# Reshaping a nanobody against a bacterial plasmid stabilization protein

Here is our target, a bacterial plasmid stabilization system protein: MHNIFYTPQAQKDLADIRDFIEKNDPEIAIKVIETIFFYINNLSLFPHIGKQSNSQLWCREIIEPTFRYRIIYEYDGTHVRVVAIFKYKNM

And here is our starting nanobody: QVQLVESGGGSVQAGGSLRLSCAASGYTSSIYLFGWFRQAPGKEREGVAALYRAVNFTYYADSVKGRFTVSLDNAKNTVYLQMNSLKPEDTALYYCAASVRRDFRLGSEEYYDYWGQGTQVTVSA

Modelled complex:
């Protein structure tokens, strides 16, 4: 099992996602955050399942399929480091 | 196994503050999530706050947002609940809980594996 670390940007992204959604629907905000954590936590067992990033060789990405959040992470063979989390949008 | 011990409960007038502590011991490296729950007389136990350990991410019930703060001291394996601007409605037995499950749920008590004995908080008008 691999330890999972979060960058300051990833931590801010999580808080921003929760804060944005809960203004209109606090129950959905909880479900979104729980779902994101579920897929990130699976990386502790399966760190290679993410597609290799087009922009950086050692970055990978997974898509949380329910709410369609992209999770960008690094994997160096020992640790998983979550770099960014965002909902796919143009731009 | 994990053991949880709450402390810091007591009686306070409305508008006052209390800080609850929950000391975790045993196999604490397995803990993903800490939760605070409360049960008022004649009511079902309800989630109050939660803290996801790995990222220090917090959740609060609507009734306590802006008044309560959950925090963690990893060095002491102790989670805290700072309760400010207390109301009589906050009177309850407060429980600390811990989840060792990767598929945890922030506010759902059935997803917490370990529980403390509870500490009483009484808020007088």
């Amino acid at each position: 099992m691999h330890n999972i670390f979060y960058t300051p940007q990833a931590q801010k992204d999580l808080a921003d996602i929760r804060d944005f959604i809960e203004k209109n629907d606090p129950e959905i905000a909880i479900k979104v955050i729980e779902t994101i954590f579920f897929y990130i936590n699976n990386l502790s067992l399966f760190p290679h399942i993410g597609k290799q990033s087009n922009s950086q060789l050692w970055c990978r990405e997974i898509i949380e399929p329910t709410f369609r959040y992209r999770i960008i992470y690094e994997y160096d063979g020992t640790h998983v480091r979550v770099v960014a989390i965002f909902k796919y949008k143009n731009m | 196994q994990v053991q949880l011990v709450e402390s810091g409960g007591g009686s306070v007038q409305a508008g006052g503050s209390l800080r609850l502590s929950c000391a975790a011991s045993g196999y604490t490296s397995s803990i993903y999530l800490f939760g605070w729950f409360r049960q008022a007389p004649g009511k079902e136990r309800e989630g109050v706050a939660a803290l996801y350990r790995a990222v220090n991410f917090t959740y609060y019930a609507d009734s306590v947002k802006g008044r309560f703060t959950v925090s963690l001291d990893n060095a002491k394996n102790t989670v805290y609940l700072q309760m400010n601007s207390l109301k009589p409605e906050d009177t309850a037995l407060y429980y600390c809980a811990a989840s060792v499950r990767r598929d945890f749920r922030l506010g759902s008590e059935e997803y917490y594996d370990y529980w403390g004995q509870g500490t009483q908080v009484t808020v007088s008008a």

We number sequentially along each chain, without an antibody scheme. The site is a largely helical face of the target, with hydrophobic Leu14, Ile30, Ile33, Phe37 and Phe38, polar Arg18, Glu22, Glu34 and Asn41, and Tyr6 on a strand. The nanobody meets it mainly through CDR2 and CDR3.

Every structure and binding effect here comes from computation, not experiment. Each round mutates the best design so far, the incumbent.

## Val55Ile and Tyr59Trp

We begin in CDR2, where Val55 touches target Tyr6, Gln11, Leu14 and Phe37, and Tyr59 touches target Ile30. Against the starting design, Val55Ile with Tyr59Trp raises predicted affinity, so both go forward.

Ile55 keeps all but Leu14, Trp59 keeps Ile30, and binder Tyr52 gains a hydrogen bond to target Tyr6. Extra hydrophobic surface may help, but we cannot separate the mutations.

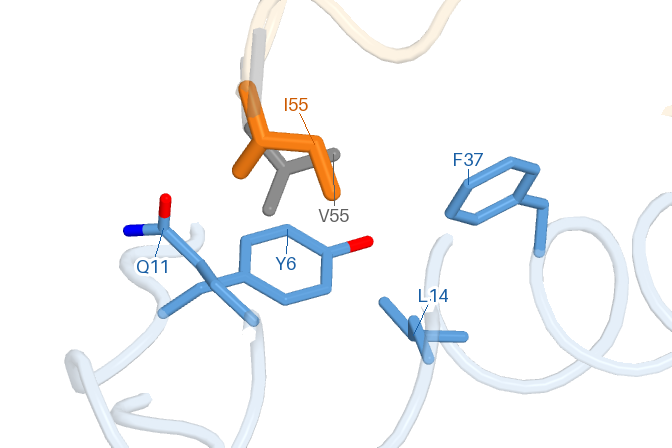
Val55Ile beside target Tyr6, Gln11, Leu14 and Phe37, with the old side chain gray, the new orange and the target blue. Throughout, dashed lines are the polar contacts of just the one model drawn; only those that persist from model to model count as bonds in the text.

## Arg53Lys and Arg102Lys

Arg53 in CDR2 has no steady partner, while Arg102 in CDR3 rests on target Asn41 and Leu45. With both changed to lysine, binding is presumably maintained, and the incumbent stays.

Lys53 finds no partner either, and Lys102 keeps only Asn41. The Leu45 contact looks dispensable.

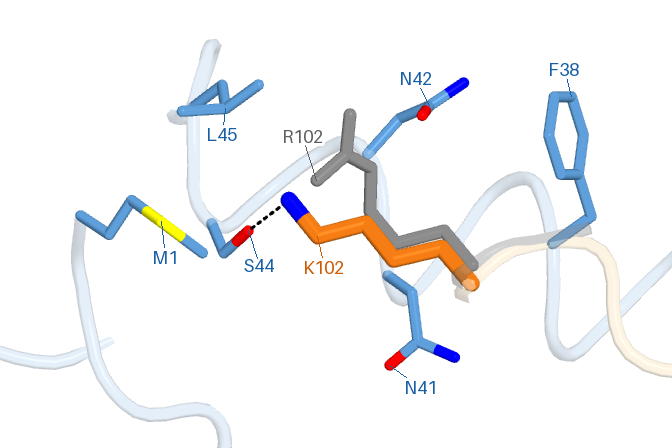
Arg102Lys near target Phe38, Asn41 and Leu45.

## Ile55Asn and Leu106Ile

Ile55 lies against target Tyr6, Gln11 and Phe37. Leu106 in CDR3 touches target Ile30 and Glu34, with a backbone hydrogen bond to the latter. The Ile55Asn, Leu106Ile variant's predicted affinity drops sharply.

No reliable pose emerges. A polar amide may suit that aromatic patch poorly, or branching near the backbone may disturb position 106.

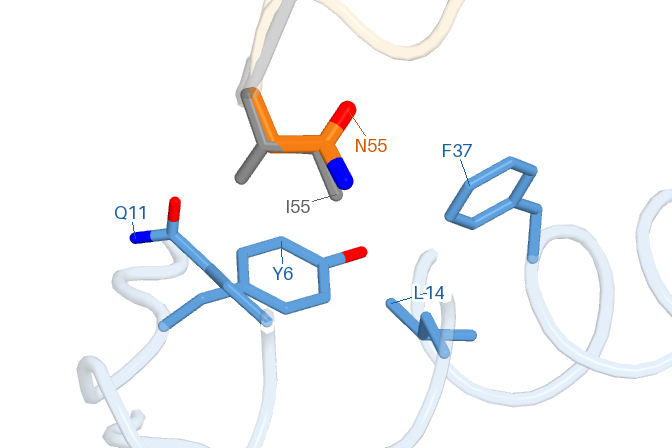
Ile55Asn, laid onto the earlier pose, near target Tyr6, Gln11 and Phe37.

## Tyr52Trp and Phe57Trp

In CDR2, Tyr52 hydrogen-bonds to target Tyr6 and Asn41 and touches Phe37, while Phe57 meets target Arg18, Ile33 and Phe37. If both become tryptophan, the binder is expected to bind far worse.

Again the pose is uncertain. The larger rings may not fit, and position 52 gives up its hydroxyl.

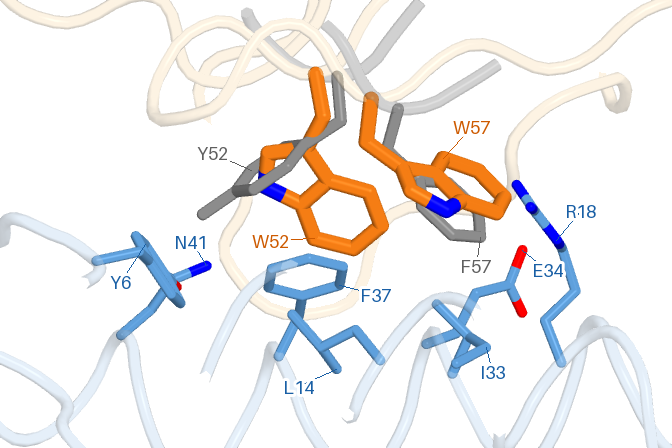
Phe57Trp and Tyr52Trp near target Tyr6, Arg18, Phe37 and Asn41.

## Thr58Tyr

Thr58 in CDR2 hydrogen-bonds to target Arg18 through its backbone. With the incumbent as the baseline, Thr58Tyr lowers predicted affinity.

Tyr58 only grazes Arg18, and the bond is gone. Perhaps the side chain influences how this backbone sits.

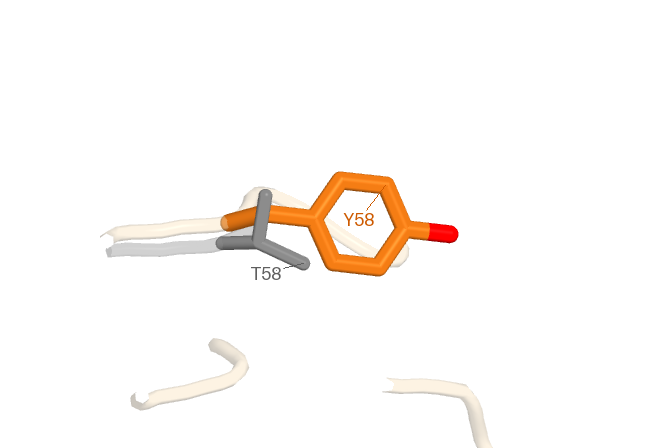
Thr58Tyr, with no target residue close enough to draw.

## Arg102Gln

Back to Arg102, lying on target Asn41 and Leu45. With Arg102Gln applied, binding is presumably reduced.

Gln102 keeps only Asn41. So did lysine, without apparent cost, which suggests that positive charge or reach matters here.

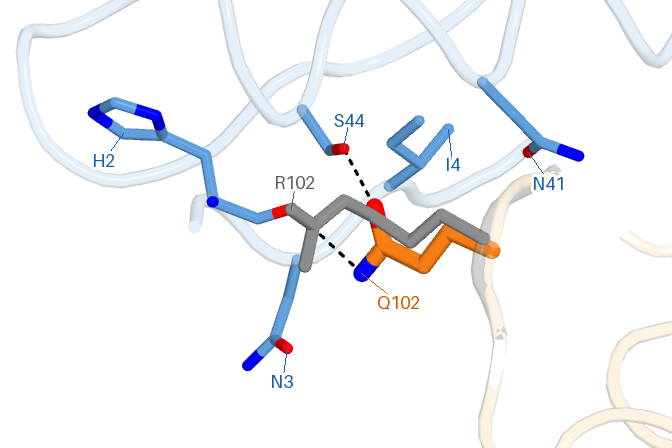
Arg102Gln near target Asn41 and Ser44, with the old binder laid onto the new pose.

## Arg102Lys and Gly107Phe

Now Arg102, still on target Asn41 and Leu45, becomes lysine, and Gly107, without a steady contact in CDR3, becomes phenylalanine. This variant's predicted affinity rises greatly, making it the incumbent.

Lys102 shifts to target Phe38, and Phe107 brushes target Ile30. In CDR2, Phe57 gains target Ala15, and Trp59 gains Arg18 and Ala29. Replacing glycine may steady the loop and reseat the binder, though Phe107 is never tested alone.

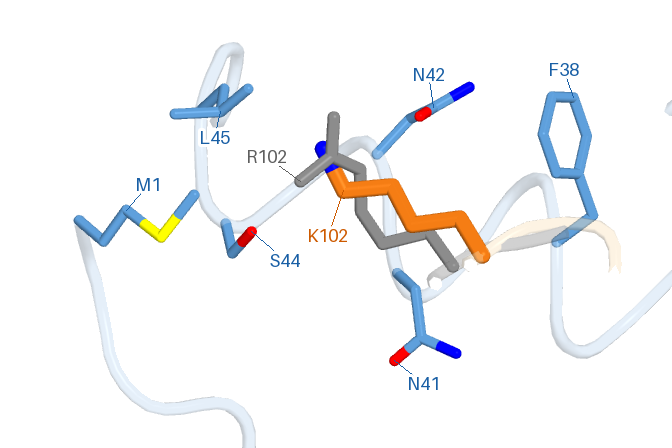
Arg102Lys beside target Phe38, Asn41 and Leu45.

## Tyr52Arg and Phe107Arg

Tyr52 bonds to target Tyr6 and Asn41 and leans on Tyr6 and Phe37; Phe107 lightly touches target Ile30. If both become arginine, the binder is expected to bind much worse.

We get no dependable pose. Charges beside these hydrophobic surfaces could be costly at either position.

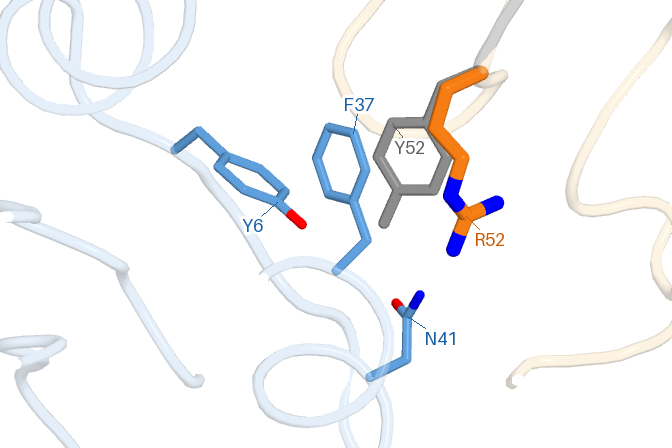
Tyr52Arg, laid onto the earlier pose, near target Tyr6, Phe37 and Asn41.

## Trp59Tyr

Trp59 covers target Arg18, Ala29, Ile30 and Ile33. Relative to the incumbent, Trp59Tyr raises predicted affinity, and we keep it.

The restored tyrosine gives up Ile33 but hydrogen-bonds to the backbone of target Pro26, a plausible source of the gain. This hints that Ile55 drove the first round, although the background has since changed.

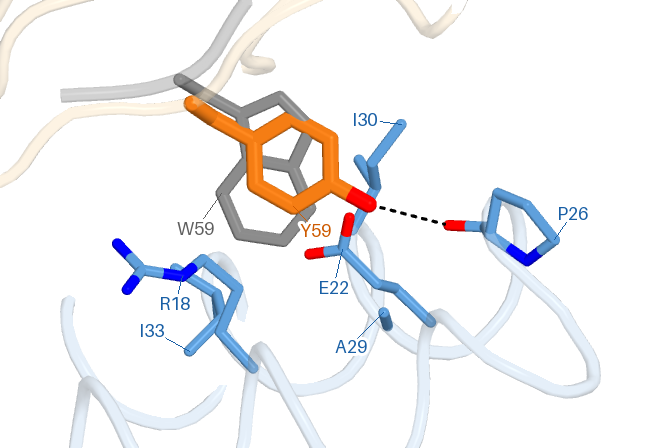
Trp59Tyr among target Arg18, Pro26, Ala29, Ile30 and Ile33.

## Phe57Asp

Phe57 sits among target Leu14, Arg18, Ile33 and Phe37. With Phe57Asp applied, binding is presumably much reduced.

Asp57 forms a salt bridge with Arg18 but loses the hydrophobic contacts, and binder Tyr59 lets go of target Pro26 and Ile30. A charge pair apparently cannot replace a well-packed ring.

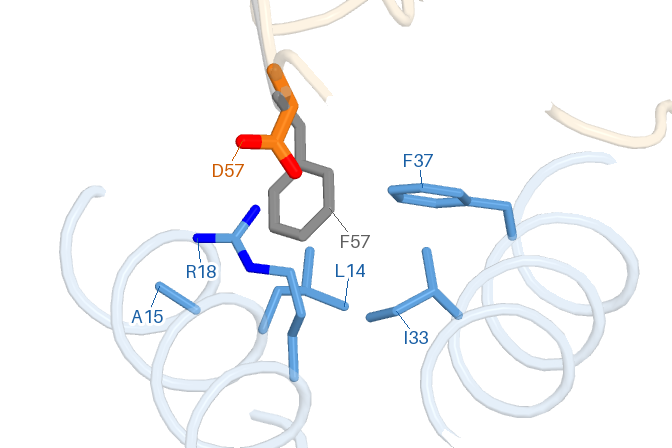
Phe57Asp near target Leu14, Arg18, Ile33 and Phe37.

## Tyr32Arg and Tyr52Phe

Tyr32 in CDR1 rests on target Asn41, while Tyr52 bonds to target Asn41 and Tyr6 and touches Phe37. The Tyr32Arg, Tyr52Phe variant's predicted affinity falls steeply.

Arg32 only skims target Met1 and Asn41. Phe52 contacts Tyr6 and Phe37 but, lacking a hydroxyl, makes neither hydrogen bond. Either loss could be responsible.

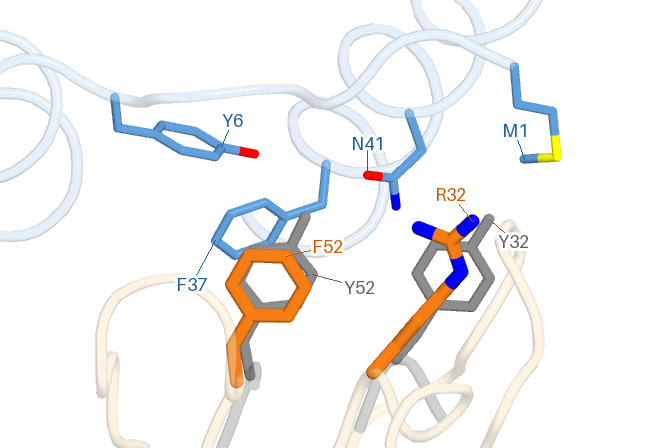
Tyr52Phe and Tyr32Arg near target Met1, Tyr6, Phe37 and Asn41.

## Ile55Val and Thr58Pro

Ile55 touches target Tyr6, Gln11 and Phe37, and Thr58's backbone holds target Arg18. If we make Ile55Val and Thr58Pro, the binder is expected to bind far worse.

Both positions keep their contacts, yet binder Tyr52 loses its bond to target Tyr6, and binder Tyr59 its bond to target Pro26. A smaller side chain or a rigid proline might subtly shift CDR2.

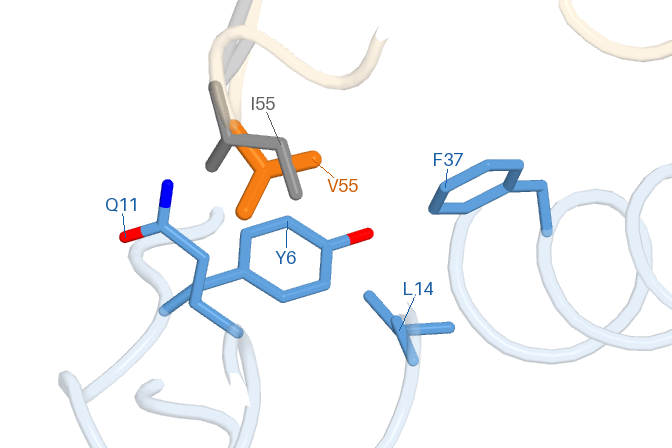
Ile55Val against target Tyr6, Gln11, Leu14 and Phe37.

## Asn56Ser and Glu109Ser

Neither Asn56 in CDR2 nor Glu109 in CDR3 steadily touches the target. Against the incumbent, changing both to serine raises predicted affinity, so the pair goes forward.

The serines make no steady contact either, but binder Tyr59 gains a hydrogen bond to target Glu22. The effect seems indirect, and the contacts do not tell us which serine matters.

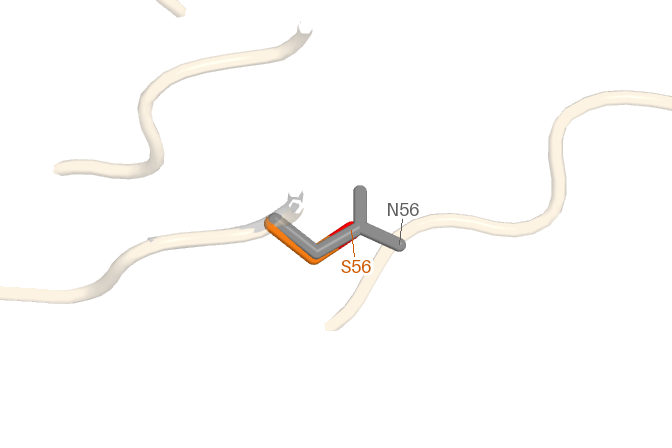
Asn56Ser, with no target residue near enough to draw.

## Tyr52Ser and Tyr59Val

Tyr52 engages target Tyr6, Phe37 and Asn41. Tyr59 covers target Arg18, Ala29 and Ile30 and bonds to Glu22 and Pro26. With Tyr52Ser and Tyr59Val applied, binding is presumably greatly reduced.

Ser52 keeps only Phe37, and Val59 only Ile30. The tyrosines' hydrogen bonds vanish, probably because serine is too short and valine has no polar group.

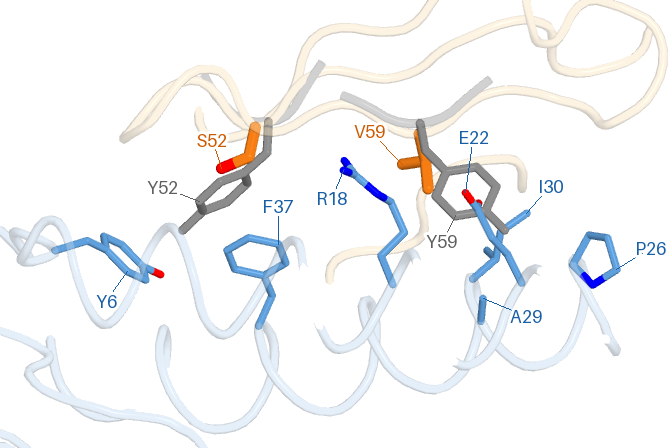
Tyr59Val and Tyr52Ser near target Tyr6, Glu22, Pro26, Ile30 and Phe37.

## Tyr32His

Tyr32's only steady partner is target Asn41. The Tyr32His variant's predicted affinity decreases sharply.

His32 loses that contact, binder Tyr52 loses its bond to target Tyr6, and binder Lys102 leaves target Phe38 and Asn41. So this modest-looking tyrosine may brace the neighboring loops.

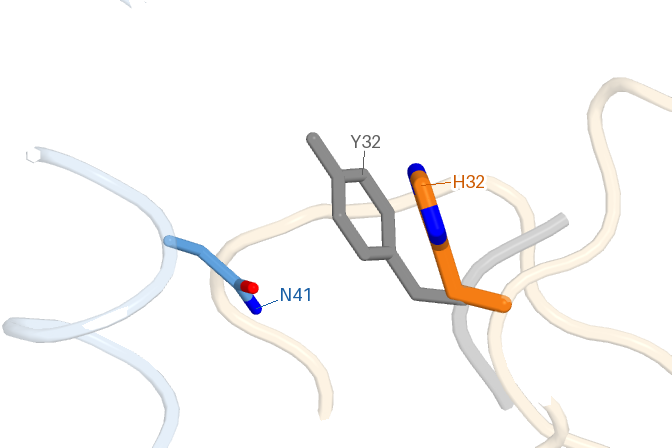
Tyr32His beside target Asn41.

## Tyr59Leu and Asp103Asn

Tyr59 combines packing around target Ile30 with bonds to Glu22 and Pro26, while Asp103 in CDR3 touches target Phe38. If we make Tyr59Leu and Asp103Asn, the binder is expected to bind much worse.

Leu59 contacts target Arg18, Ile30 and Ile33 but makes no hydrogen bonds. Asn103 keeps Phe38. The missing hydroxyl is the likelier cause, though the lost charge may contribute.

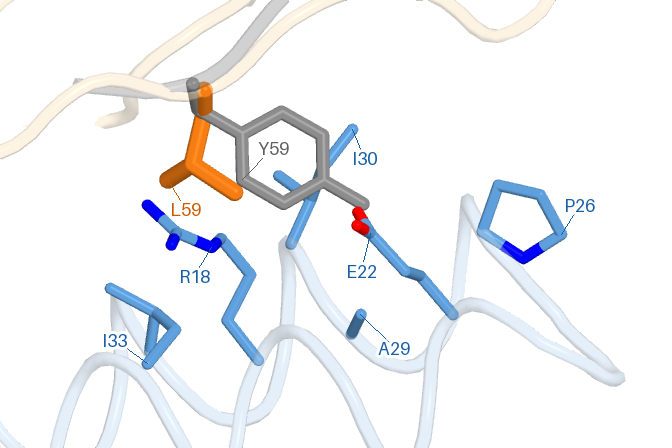
Tyr59Leu among target Arg18, Glu22, Pro26, Ile30 and Ile33.

## Tyr52Gln and Phe57Trp

Tyr52 links target Tyr6 and Asn41 beside Phe37, and Phe57 meets target Leu14, Ala15, Arg18, Ile33 and Phe37. From the incumbent's baseline, Tyr52Gln with Phe57Trp greatly lowers predicted affinity.

Trp57 keeps everything except Ala15, whereas Gln52 retains only Phe37. That points toward position 52, without clearing the tryptophan.

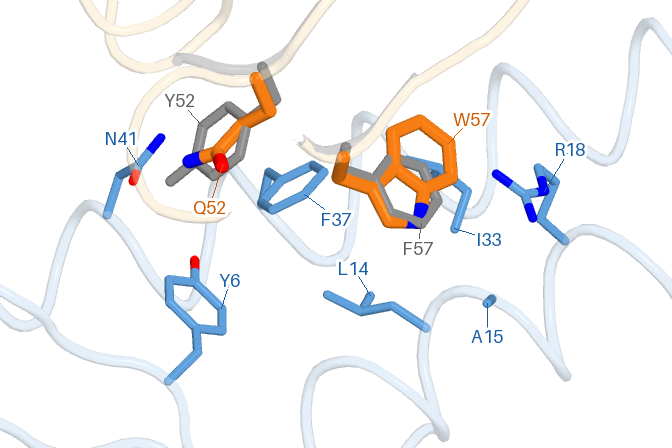
Phe57Trp and Tyr52Gln near target Tyr6, Leu14, Arg18, Phe37 and Asn41.

## Arg53Lys and Ile55Val

Arg53 still has no steady partner, and Ile55 touches target Tyr6 and Gln11. With Arg53Lys and Ile55Val applied, binding is presumably much reduced.

Lys53 remains unengaged, Val55 adds target Phe37, and binder Lys102 loses target Phe38. These changes hardly explain so large a drop. Valine is our suspect, since Lys53 appeared earlier in a neutral pair.

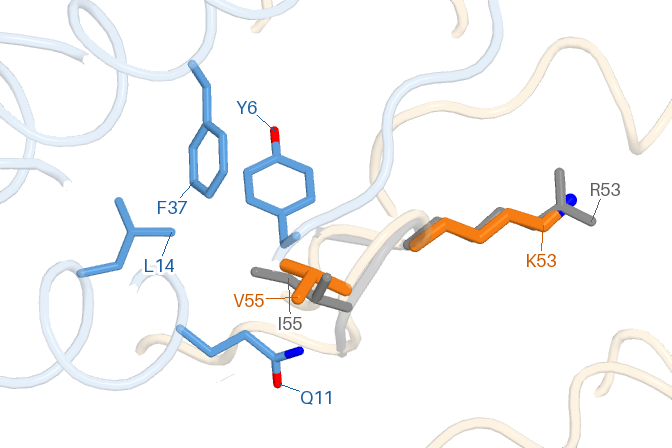
Ile55Val and Arg53Lys, with target Tyr6, Gln11, Leu14 and Phe37.

## What this target wants

The best design overall carries Val55Ile, Asn56Ser, Arg102Lys, Gly107Phe and Glu109Ser. It has a confidently modelled interface and is predicted to bind far better than the start.

Here is its sequence: QVQLVESGGGSVQAGGSLRLSCAASGYTSSIYLFGWFRQAPGKEREGVAALYRAISFTYYADSVKGRFTVSLDNAKNTVYLQMNSLKPEDTALYYCAASVRKDFRLFSSEYYDYWGQGTQVTVSA

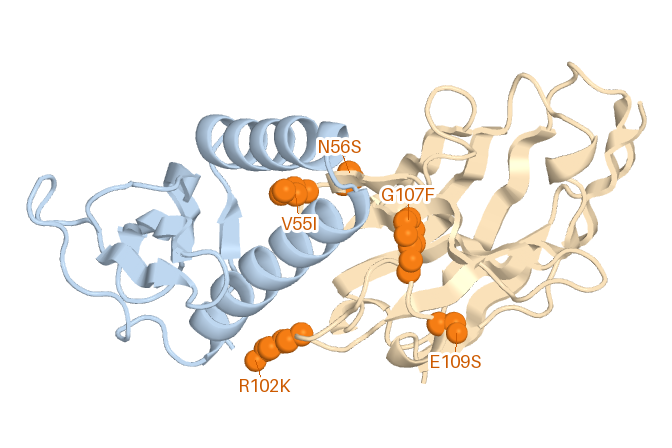
The whole final complex, target pale blue and binder pale orange, with side chains that differ from the start as orange spheres.

The predictions favor an aromatic CDR2. They want binder Tyr52 linking target Tyr6 and Asn41, and Tyr59 lying on target Ile30 while bonding to Glu22 and Pro26. Both offer a ring with a hydroxyl at its tip. Between them, they favor Phe57 against target Leu14, Ile33 and Phe37, isoleucine at 55, and Thr58 with its backbone holding target Arg18.

Outside CDR2, they favor Tyr32 on target Asn41, a long positive side chain at 102, and hydrophobic Leu106 and Phe107 near target Ile30, with the serines at 56 and 109 helping as a pair. Binder Phe104 on target Phe37 and the salt bridge from framework Lys65 to target Glu22 remain, untested.

What the predictions discourage is replacing the three tyrosines, trading Phe57 for a charge, shrinking Ile55, or putting tyrosine or proline at 58. Much of that evidence comes from paired mutations, so our firmest single-position lessons are at 32, 57, 58, 59 and 102.